The target is a putative Se/S carrier protein-like domain-containing protein from the Cyanobacteriota/Melainabacteria group.

Target sequence: MGESVLHKDNNTVQMRTILTFPTLHQVLAAEKALRNNEPTKTAARPTPTPPGLGSAICGMSLELLEKENLPKVLECLAKSSLNPAGVHEV

Starting nanobody, numbered sequentially along the chain: QVQLQESGGGSVQPGGSLTLSCAASGYIGRILASGWFRQAPGKENEGVAAINLRRGTTTYADSVKGRFTISRDNAKDTVYLRMNSLKPEDTAIYYCASIYREYPDDRLEMYWGQGTQVTVSS

Here is the predicted structure of the unmutated complex.
């Protein structure tokens, strides 16, 4: 009982998982909420919203680094009343 | 290391004006978007104003529309929040957040400042 390194499975043909929000403020607030929550603090980063997704005015979204984190990310955002407008695979 | 620093906070009477600045130090990549938030004692964080420099769009919380203006100085990579007609309910710690493009891998990263106090009281 001594290894402190965890191995994570990665899906080599994985699509990008994009969380869209109606406003830039909600993107920024969601990132802060995830950063302040230990299980999700490194789970997402900002990305330009892919064409055809989300609000044309907002222009920014969050991308999950690992799609397996989606349940705990959504749980964290729900507690802060920051549910994304959409969850997309692209 | 990028660090964001807010400045321009202070105390004013109702009806007064302040301009907050959000400046980066360290490696200054390209700023792509920025936003201002505030937190009053006993309240949750509130988004105040945001600017998306890639799309050229701005948004404001309803409580500040017509009174606050977010802008950017193209020459300085500094983002400003001009606050006019200040009210006691605008009293809060104001934080900036910015999204930068980092080199060499062209990733976007988000950074947060430490906050600056704004107090509006008679």
């Amino acid at each position: 009982m001594g290894e402190s390194v965890l191995h994570k499975d990665n899906n080599t043909v994985q699509m990008r998982t994009i969380l869209t929000f109606p406003t830039l403020h909600q993107v920024l607030a969601a990132e802060k909420a995830l950063r302040n929550n230990e299980p999700t603090k490194t789970a997402a980063r900002p990305t330009p919203t892919p064409p055809g997704l989300g609000s044309a005015i907002c222009g920014m979204s969050l991308e999950l680094l690992e799609k397996e984190n989606l349940p705990k990310v959504l749980e964290c955002l729900a507690k802060s009343s920051l549910n994304p407008a959409g969850v997309h695979e692209v | 290391q990028v660090q964001l620093q807010e400045s321009g906070g202070g105390s004013v009477q109702p009806g007064g004006s302040l301009t907050l600045s959000c400046a980066a130090s360290g490696y200054i990549g390209r700023i792509l978007a920025s936003g201002w938030f505030r937190q009053a004692p006993g309240k949750e964080n509130e988004g105040v104003a945001a600017i998306n420099l890639r799309r050229g769009t701005t948004t404001y919380a309803d409580s500040v529309k017509g009174r606050f203006t977010i802008s950017r100085d193209n020459a300085k990579d500094t983002v400003y929040l001009r606050m006019n007609s200040l009210k006691p309910e605008d009293t809060a710690i104001y934080y900036c957040a910015s999204i930068y493009r980092e080199y060499p891998d062209d990733r976007l990263e988000m950074y947060w400042g430490q906050g600056t106090q704004v107090t509006v009281s008679s």

All structures and outcomes described here are computed, and none has been measured.

## Step 1

A33->N in CDR1 with N52->S in CDR2 is predicted to be strongly unfavorable for binding. In the starting binder, A33 rests against target L24 and N52 hydrogen-bonds to the backbone of target C58. The variant cannot be placed reliably, possibly because asparagine is too polar beside leucine or serine too short to reach that backbone. The starting design is kept.

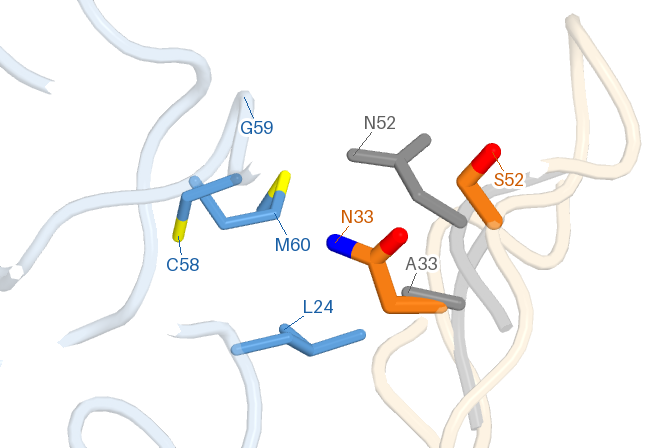
A33->N and N52->S near target L24, C58, G59 and M60, overlaid on the earlier pose, with old side chains gray, new ones orange and target residues blue. The close-ups each come from a single predicted structure, whose polar contacts are dashed; the text goes by what most predictions agree on, which may be fewer bonds.

## Step 2

The CDR3 swaps R107->Y, L108->P and E109->S send predicted binding far below the best design so far. They remove a like-charge pairing between R107 and target R45, but also E109's salt bridge to R45 and the leucine lying against target T47 and P48. No dependable pose emerges, and proline may also distort the loop. The swaps are dropped.

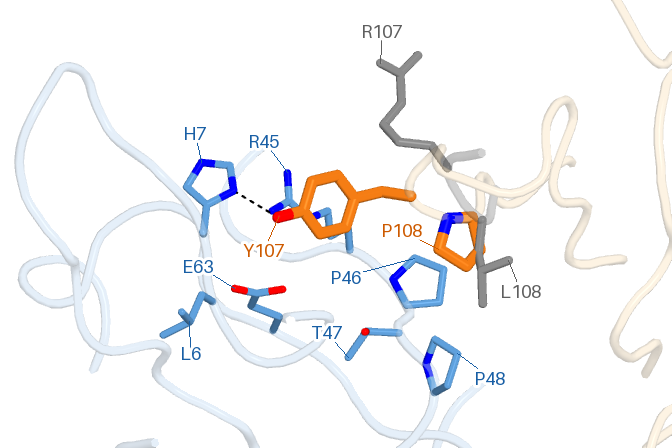
R107->Y and L108->P beside target R45, P46, T47 and P48.

## Step 3

The binder bearing G35->K in CDR1 and R54->E and T57->I in CDR2 is predicted to underperform badly and is discarded. G35 originally grazes target L28, R54 grazes target P48, and T57 hydrogen-bonds to the backbone of target I57. The new pose is uncertain. Burying a lysine or losing the threonine hydroxyl could each be costly.

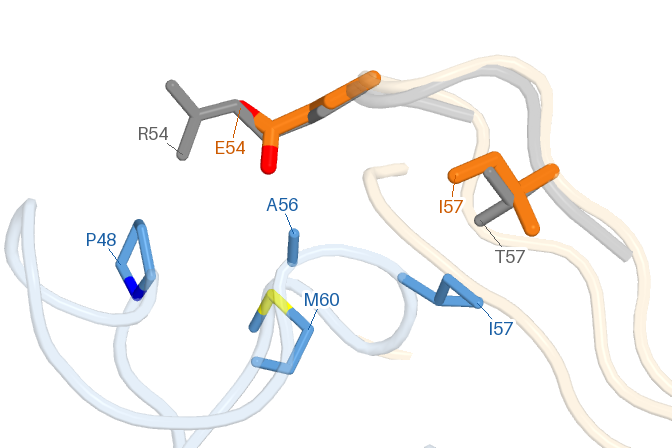
R54->E and T57->I near target P48, A56, I57 and M60, overlaid on the earlier pose.

## Step 4

With G35->L, I51->F in CDR2 and A97->S in CDR3, predicted binding comes out much weaker, so the starting design stays. G35 and A97 sit at the edge of target L28, and I51 at the edge of target L24. The variant has no well-defined placement, which suggests that these light contacts do not imply room for larger side chains.

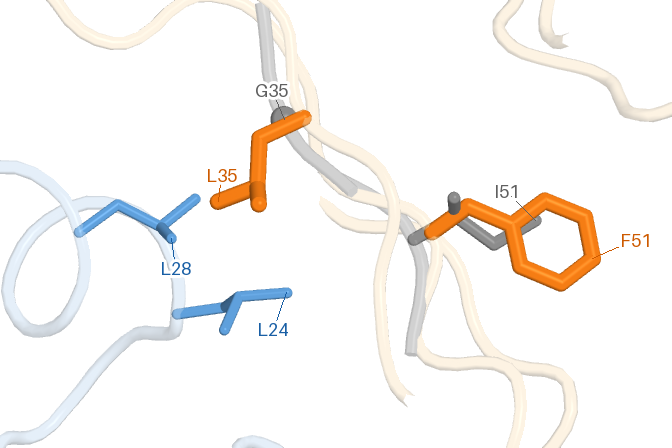
G35->L and I51->F near target L24 and L28, overlaid on the earlier pose.

## Step 5

With I51->T, T57->S and R107->E introduced, predicted affinity falls sharply. Glutamate should complement target R45, and serine keeps a hydroxyl that might still reach the backbone of target I57, yet no reliable complex results. I51 only brushes target L24, so the contacts leave the loss unexplained. None of the swaps is retained.

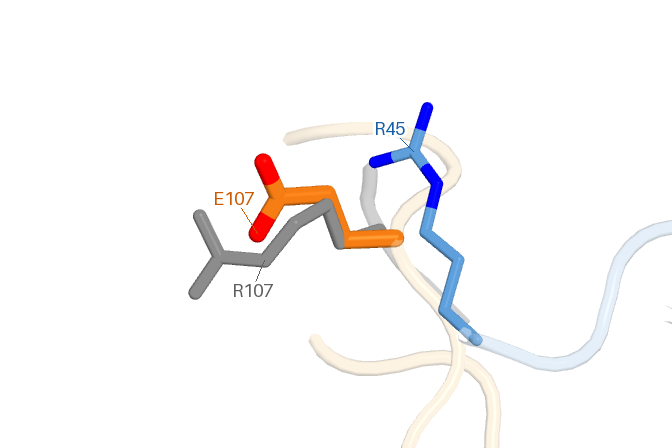
R107->E beside target R45.

## Step 6

The I51->L and I99->L variant is predicted to bind far less tightly and is set aside. I51 is peripheral, but I99 in CDR3 fills a hydrophobic patch formed by target L28, P46 and M60. Both swaps change only the branching of the side chain, so the loss of a credible pose points to shape or loop conformation.

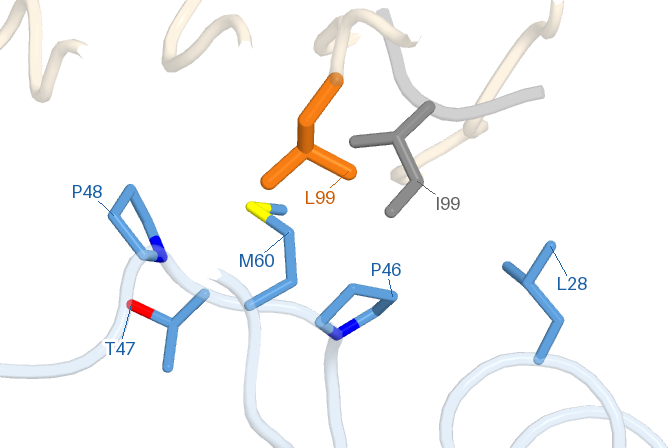
I99->L beside target L28, P46, T47, P48 and M60.

## Step 7

I99->V with L108->I is computed to be strongly unfavorable. Valine shortens the side chain facing target L28, P46 and M60, while isoleucine reshapes the one facing target T47 and P48. The variant's position is unresolved, suggesting that hydrophobicity alone is not enough here. The starting design remains the best design so far.

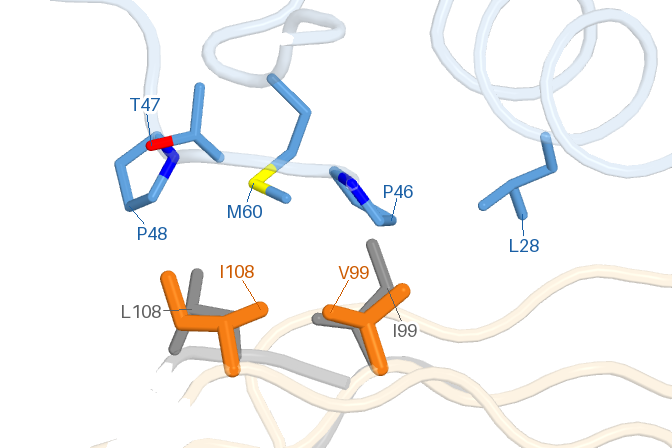
I99->V and L108->I beside target L28, P46, T47, P48 and M60.

## Step 8

R107->Y and M110->A in CDR3 put predicted binding far above the starting design. Y107 lies against target R45, replacing charge repulsion with an aromatic surface suited to arginine. A110 gives up methionine's contacts with target L28 and P46, but keeps the contact with E31 and the backbone hydrogen bond to R35.

Elsewhere, binder L32 meets target M60, A97 settles against target L28, and the backbone of W36 bonds to target H25. Binder F37 loses target A29, and A50 loses its bond to H25. The smaller residue at 110 may let the binder seat better, although neither swap is isolated and Y107 did not rescue step 2. Both are carried forward.

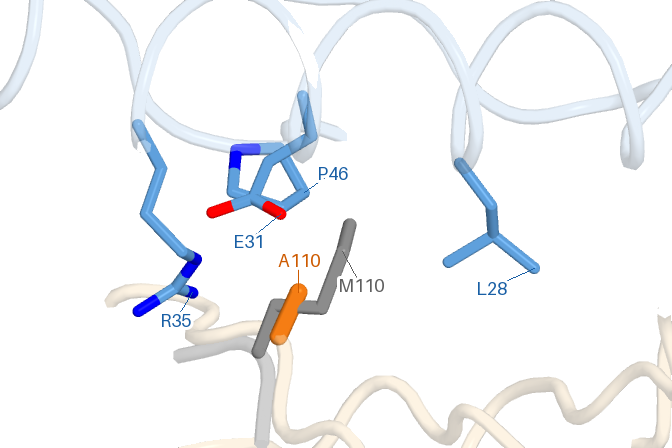
M110->A beside target L28, E31, R35 and P46.

## Step 9

The binder bearing R55->L and G56->D in CDR2 is predicted to perform like the best design so far. R55 bonds to the backbone of target A56 and rests on G59, whereas leucine only skims the target's A56–G59 loop. Position 56 has no persistent contact either way, and binder L32 loses target M60. The arginine's bond appears dispensable, but neither swap is adopted.

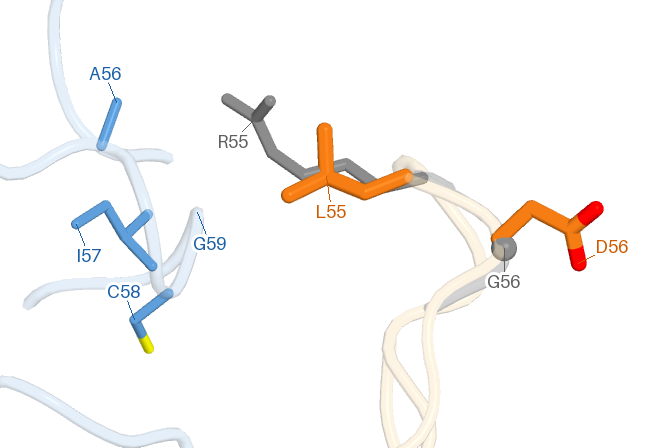
R55->L and G56->D beside target A56, I57, C58 and G59.

## Step 10

With A33->V, R55->Q and T57->Y, predicted binding comes out weaker, and the step 8 design stands. V33 still meets target L24, and Y57 leans on target I57, which threonine only brushes in that design. However, Q55 loses the bond to target A56, and binder L32 leaves target M60. Similar losses were tolerated in step 9, so added bulk at 33 or 57 may be responsible.

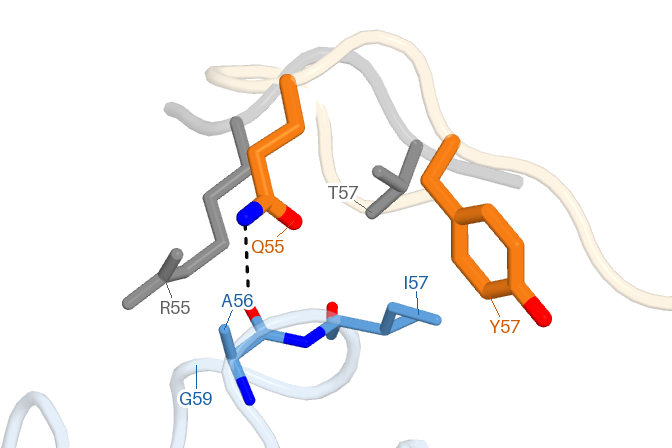
R55->Q and T57->Y beside target A56, I57 and G59.

## Step 11

With A33->V and L108->H introduced, modelled affinity drops steeply. V33 reaches target M60 as well as L24. L108 covers target P46, T47, P48 and M60, while histidine keeps only the prolines. A polar ring probably suits this largely nonpolar surface less well, though valine, present in step 10 too, may share the cost. Both swaps are dropped.

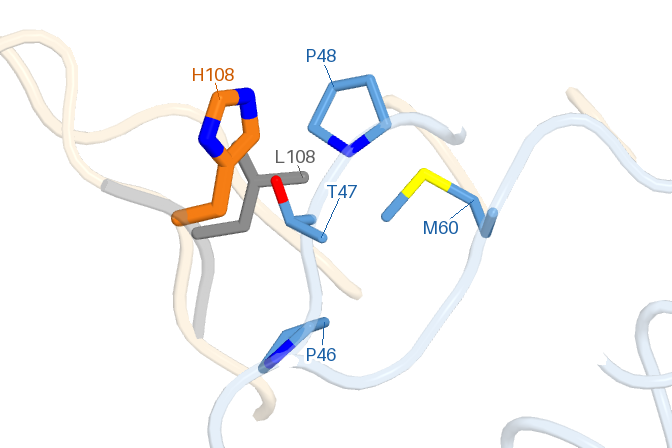
L108->H beside target P46, T47, P48 and M60.

## Step 12

The variant with A50->M in CDR2 and A110->Q is expected to bind much less tightly and is not kept. A50 fits against target L24 and H25, and A110 against target E31. No trustworthy pose is found with the longer side chains, consistent with crowding against the target helix at either position.

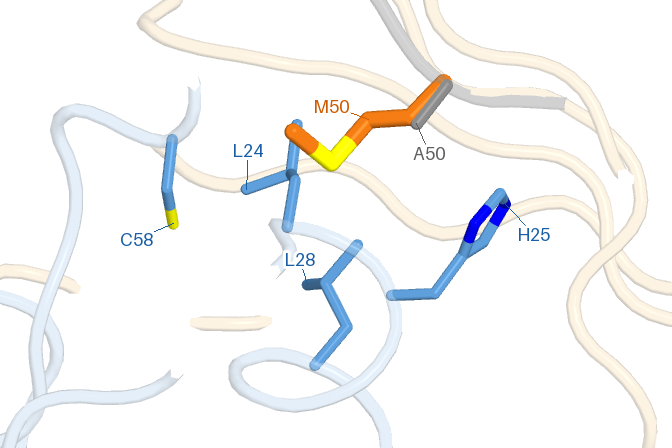
A50->M near target L24, H25, L28 and C58, overlaid on the earlier pose.

## Step 13

L32->Q in CDR1, together with R55->L and E109->S, is predicted to be favorable. Q32 touches target M60 more lightly than leucine does, and L55 again trades the bond to target A56 for glancing contact with that loop. E109 no longer has its original salt bridge and only grazes target P46, as does serine. The contacts do not explain the gain, and no single swap can be credited. This variant becomes the best design so far.

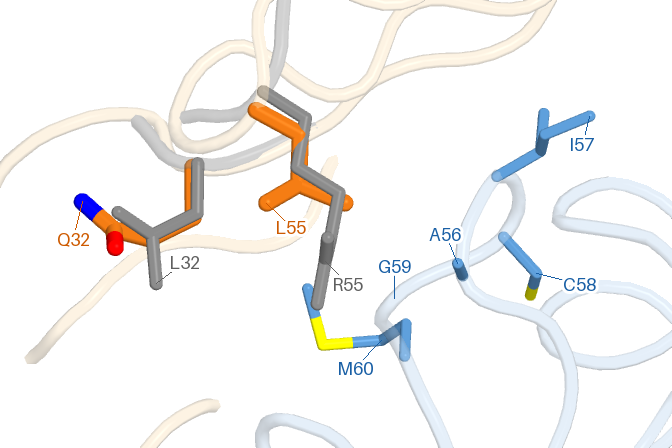
L32->Q and R55->L beside target A56, I57, C58, G59 and M60.

## Step 14

The CDR1 swaps A33->W, S34->T and G35->N take predicted binding far below the step 13 design. A33 contacts target L24, while S34 and G35 skirt target L24, H25 and L28. All the replacements are larger, and the complex becomes poorly defined, plausibly for lack of room beside the helix. They are discarded.

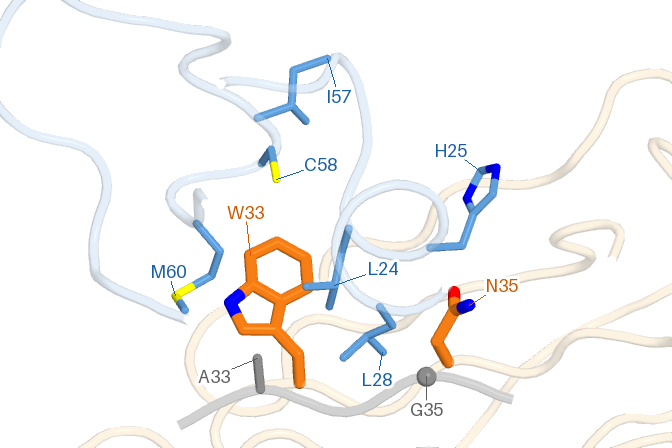
A33->W and G35->N among target L24, H25, L28, I57, C58 and M60.

## Step 15

The binder bearing T59->Y in CDR2 and I99->Y is predicted to underperform by a wide margin and is dropped. T59 lightly contacts target H25 and I57, while I99 occupies the target's L28, P46 and M60 patch. The variant has no settled pose, and tyrosine may fit poorly where isoleucine sits.

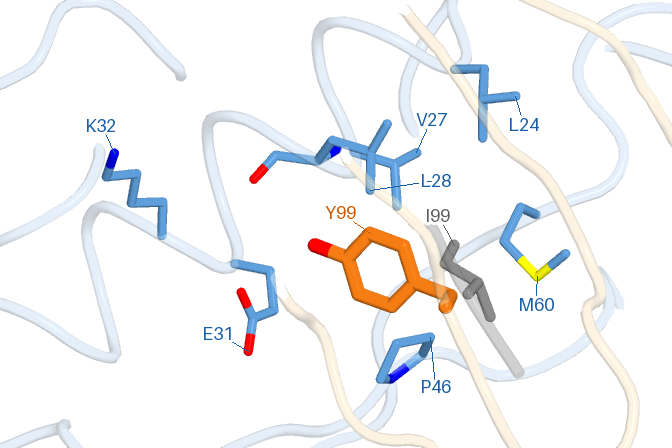
I99->Y near target L28, E31, P46 and M60, overlaid on the earlier pose.

## Step 16

With R54->K, L55->I and A97->H, computed binding comes out far weaker, leaving the step 13 design in place. In that design R54 hydrogen-bonds to the backbone of target G59, L55 skims the same loop, and A97 abuts target L28. The variant cannot be positioned with confidence. Lysine may miss the bond, or histidine may crowd L28.

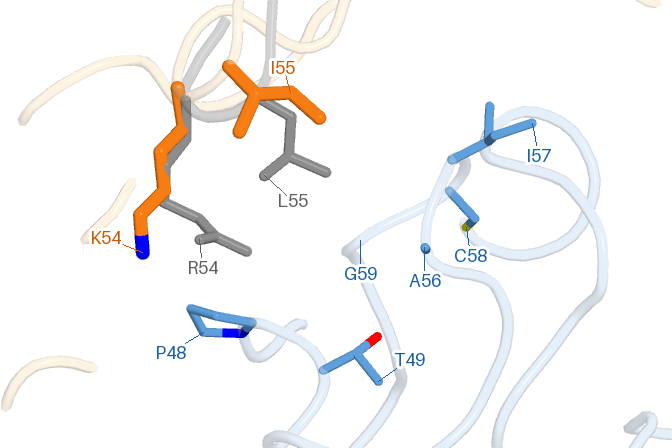
R54->K and L55->I near target P48 and the A56–G59 loop, overlaid on the earlier pose.

## Step 17

With L55->Y and the CDR3 swaps D105->K and L108->K introduced, predicted affinity falls heavily. L55 makes only light contact and D105 no lasting one, but L108 spans target P46–P48 and M60. No convincing pose remains, perhaps because lysine puts a positive charge on this surface, close to target R45. The swaps are not retained.

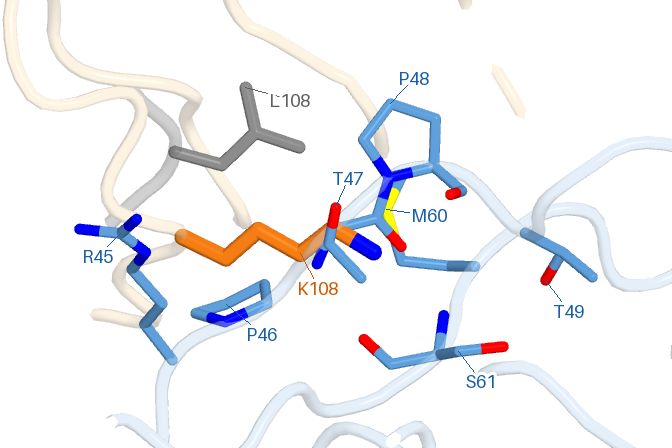
L108->K near target R45, P46, T47, P48 and M60, overlaid on the earlier pose.

## Step 18

The L55->P and I99->L variant is predicted to bind far less tightly and is dropped. P55 still skims the target's A56–G59 loop, and L99 still meets target L28, P46 and M60, so the contacts do not account for the loss. Proline may strain CDR2, or leucine, also present in step 6, may fit less snugly.

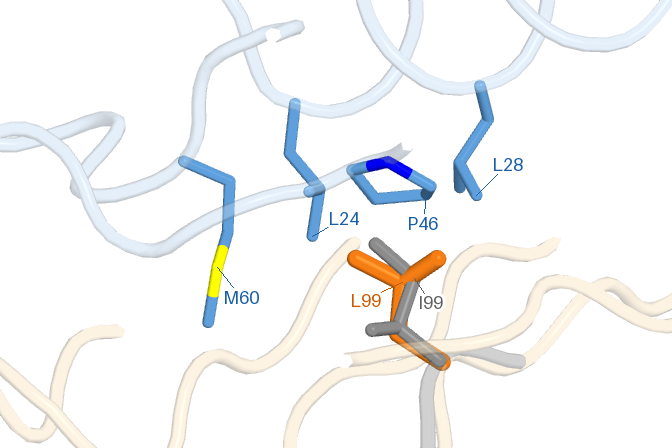
I99->L beside target L24, L28, P46 and M60.

## Final design and target preferences

The best design overall comes from step 13 and carries L32->Q, R55->L, R107->Y, E109->S and M110->A. It is predicted to bind far better than the starting nanobody, with a confidently modelled interface.

Final sequence: QVQLQESGGGSVQPGGSLTLSCAASGYIGRIQASGWFRQAPGKENEGVAAINLRLGTTTYADSVKGRFTISRDNAKDTVYLRMNSLKPEDTAIYYCASIYREYPDDYLSAYWGQGTQVTVSS

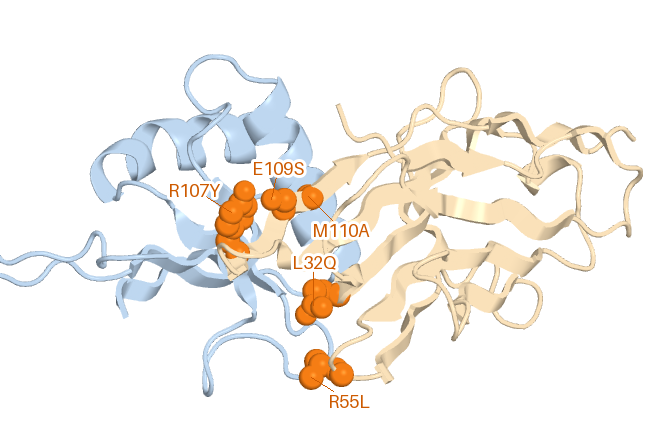
The final complex, with the target pale blue, the binder pale orange and side chains that differ from the start as orange spheres.

The predictions favor small side chains against the target helix: binder A33 and A50 at L24, A97 at L28, A110 at E31, and G35 alongside. Framework F37 and W112 supply aromatic contact with target H25, L28 and K32, while the backbones of binder W36, V48 and A49 bond to H25.

The target's patch of L28, P46–P48 and M60 appears to want closely fitted aliphatic residues, specifically binder I99 and L108. Its I57–G59 backbone takes hydrogen bonds from the polar side chains of binder N52, R54 and T57. Near target R45, the favored designs have tyrosine at 107 and do without the salt bridge from 109.

The predictions argue against added bulk facing the helix, polar or charged residues at 108, and even conservative swaps at 99. Because every step combines swaps, these preferences for individual positions remain inferences.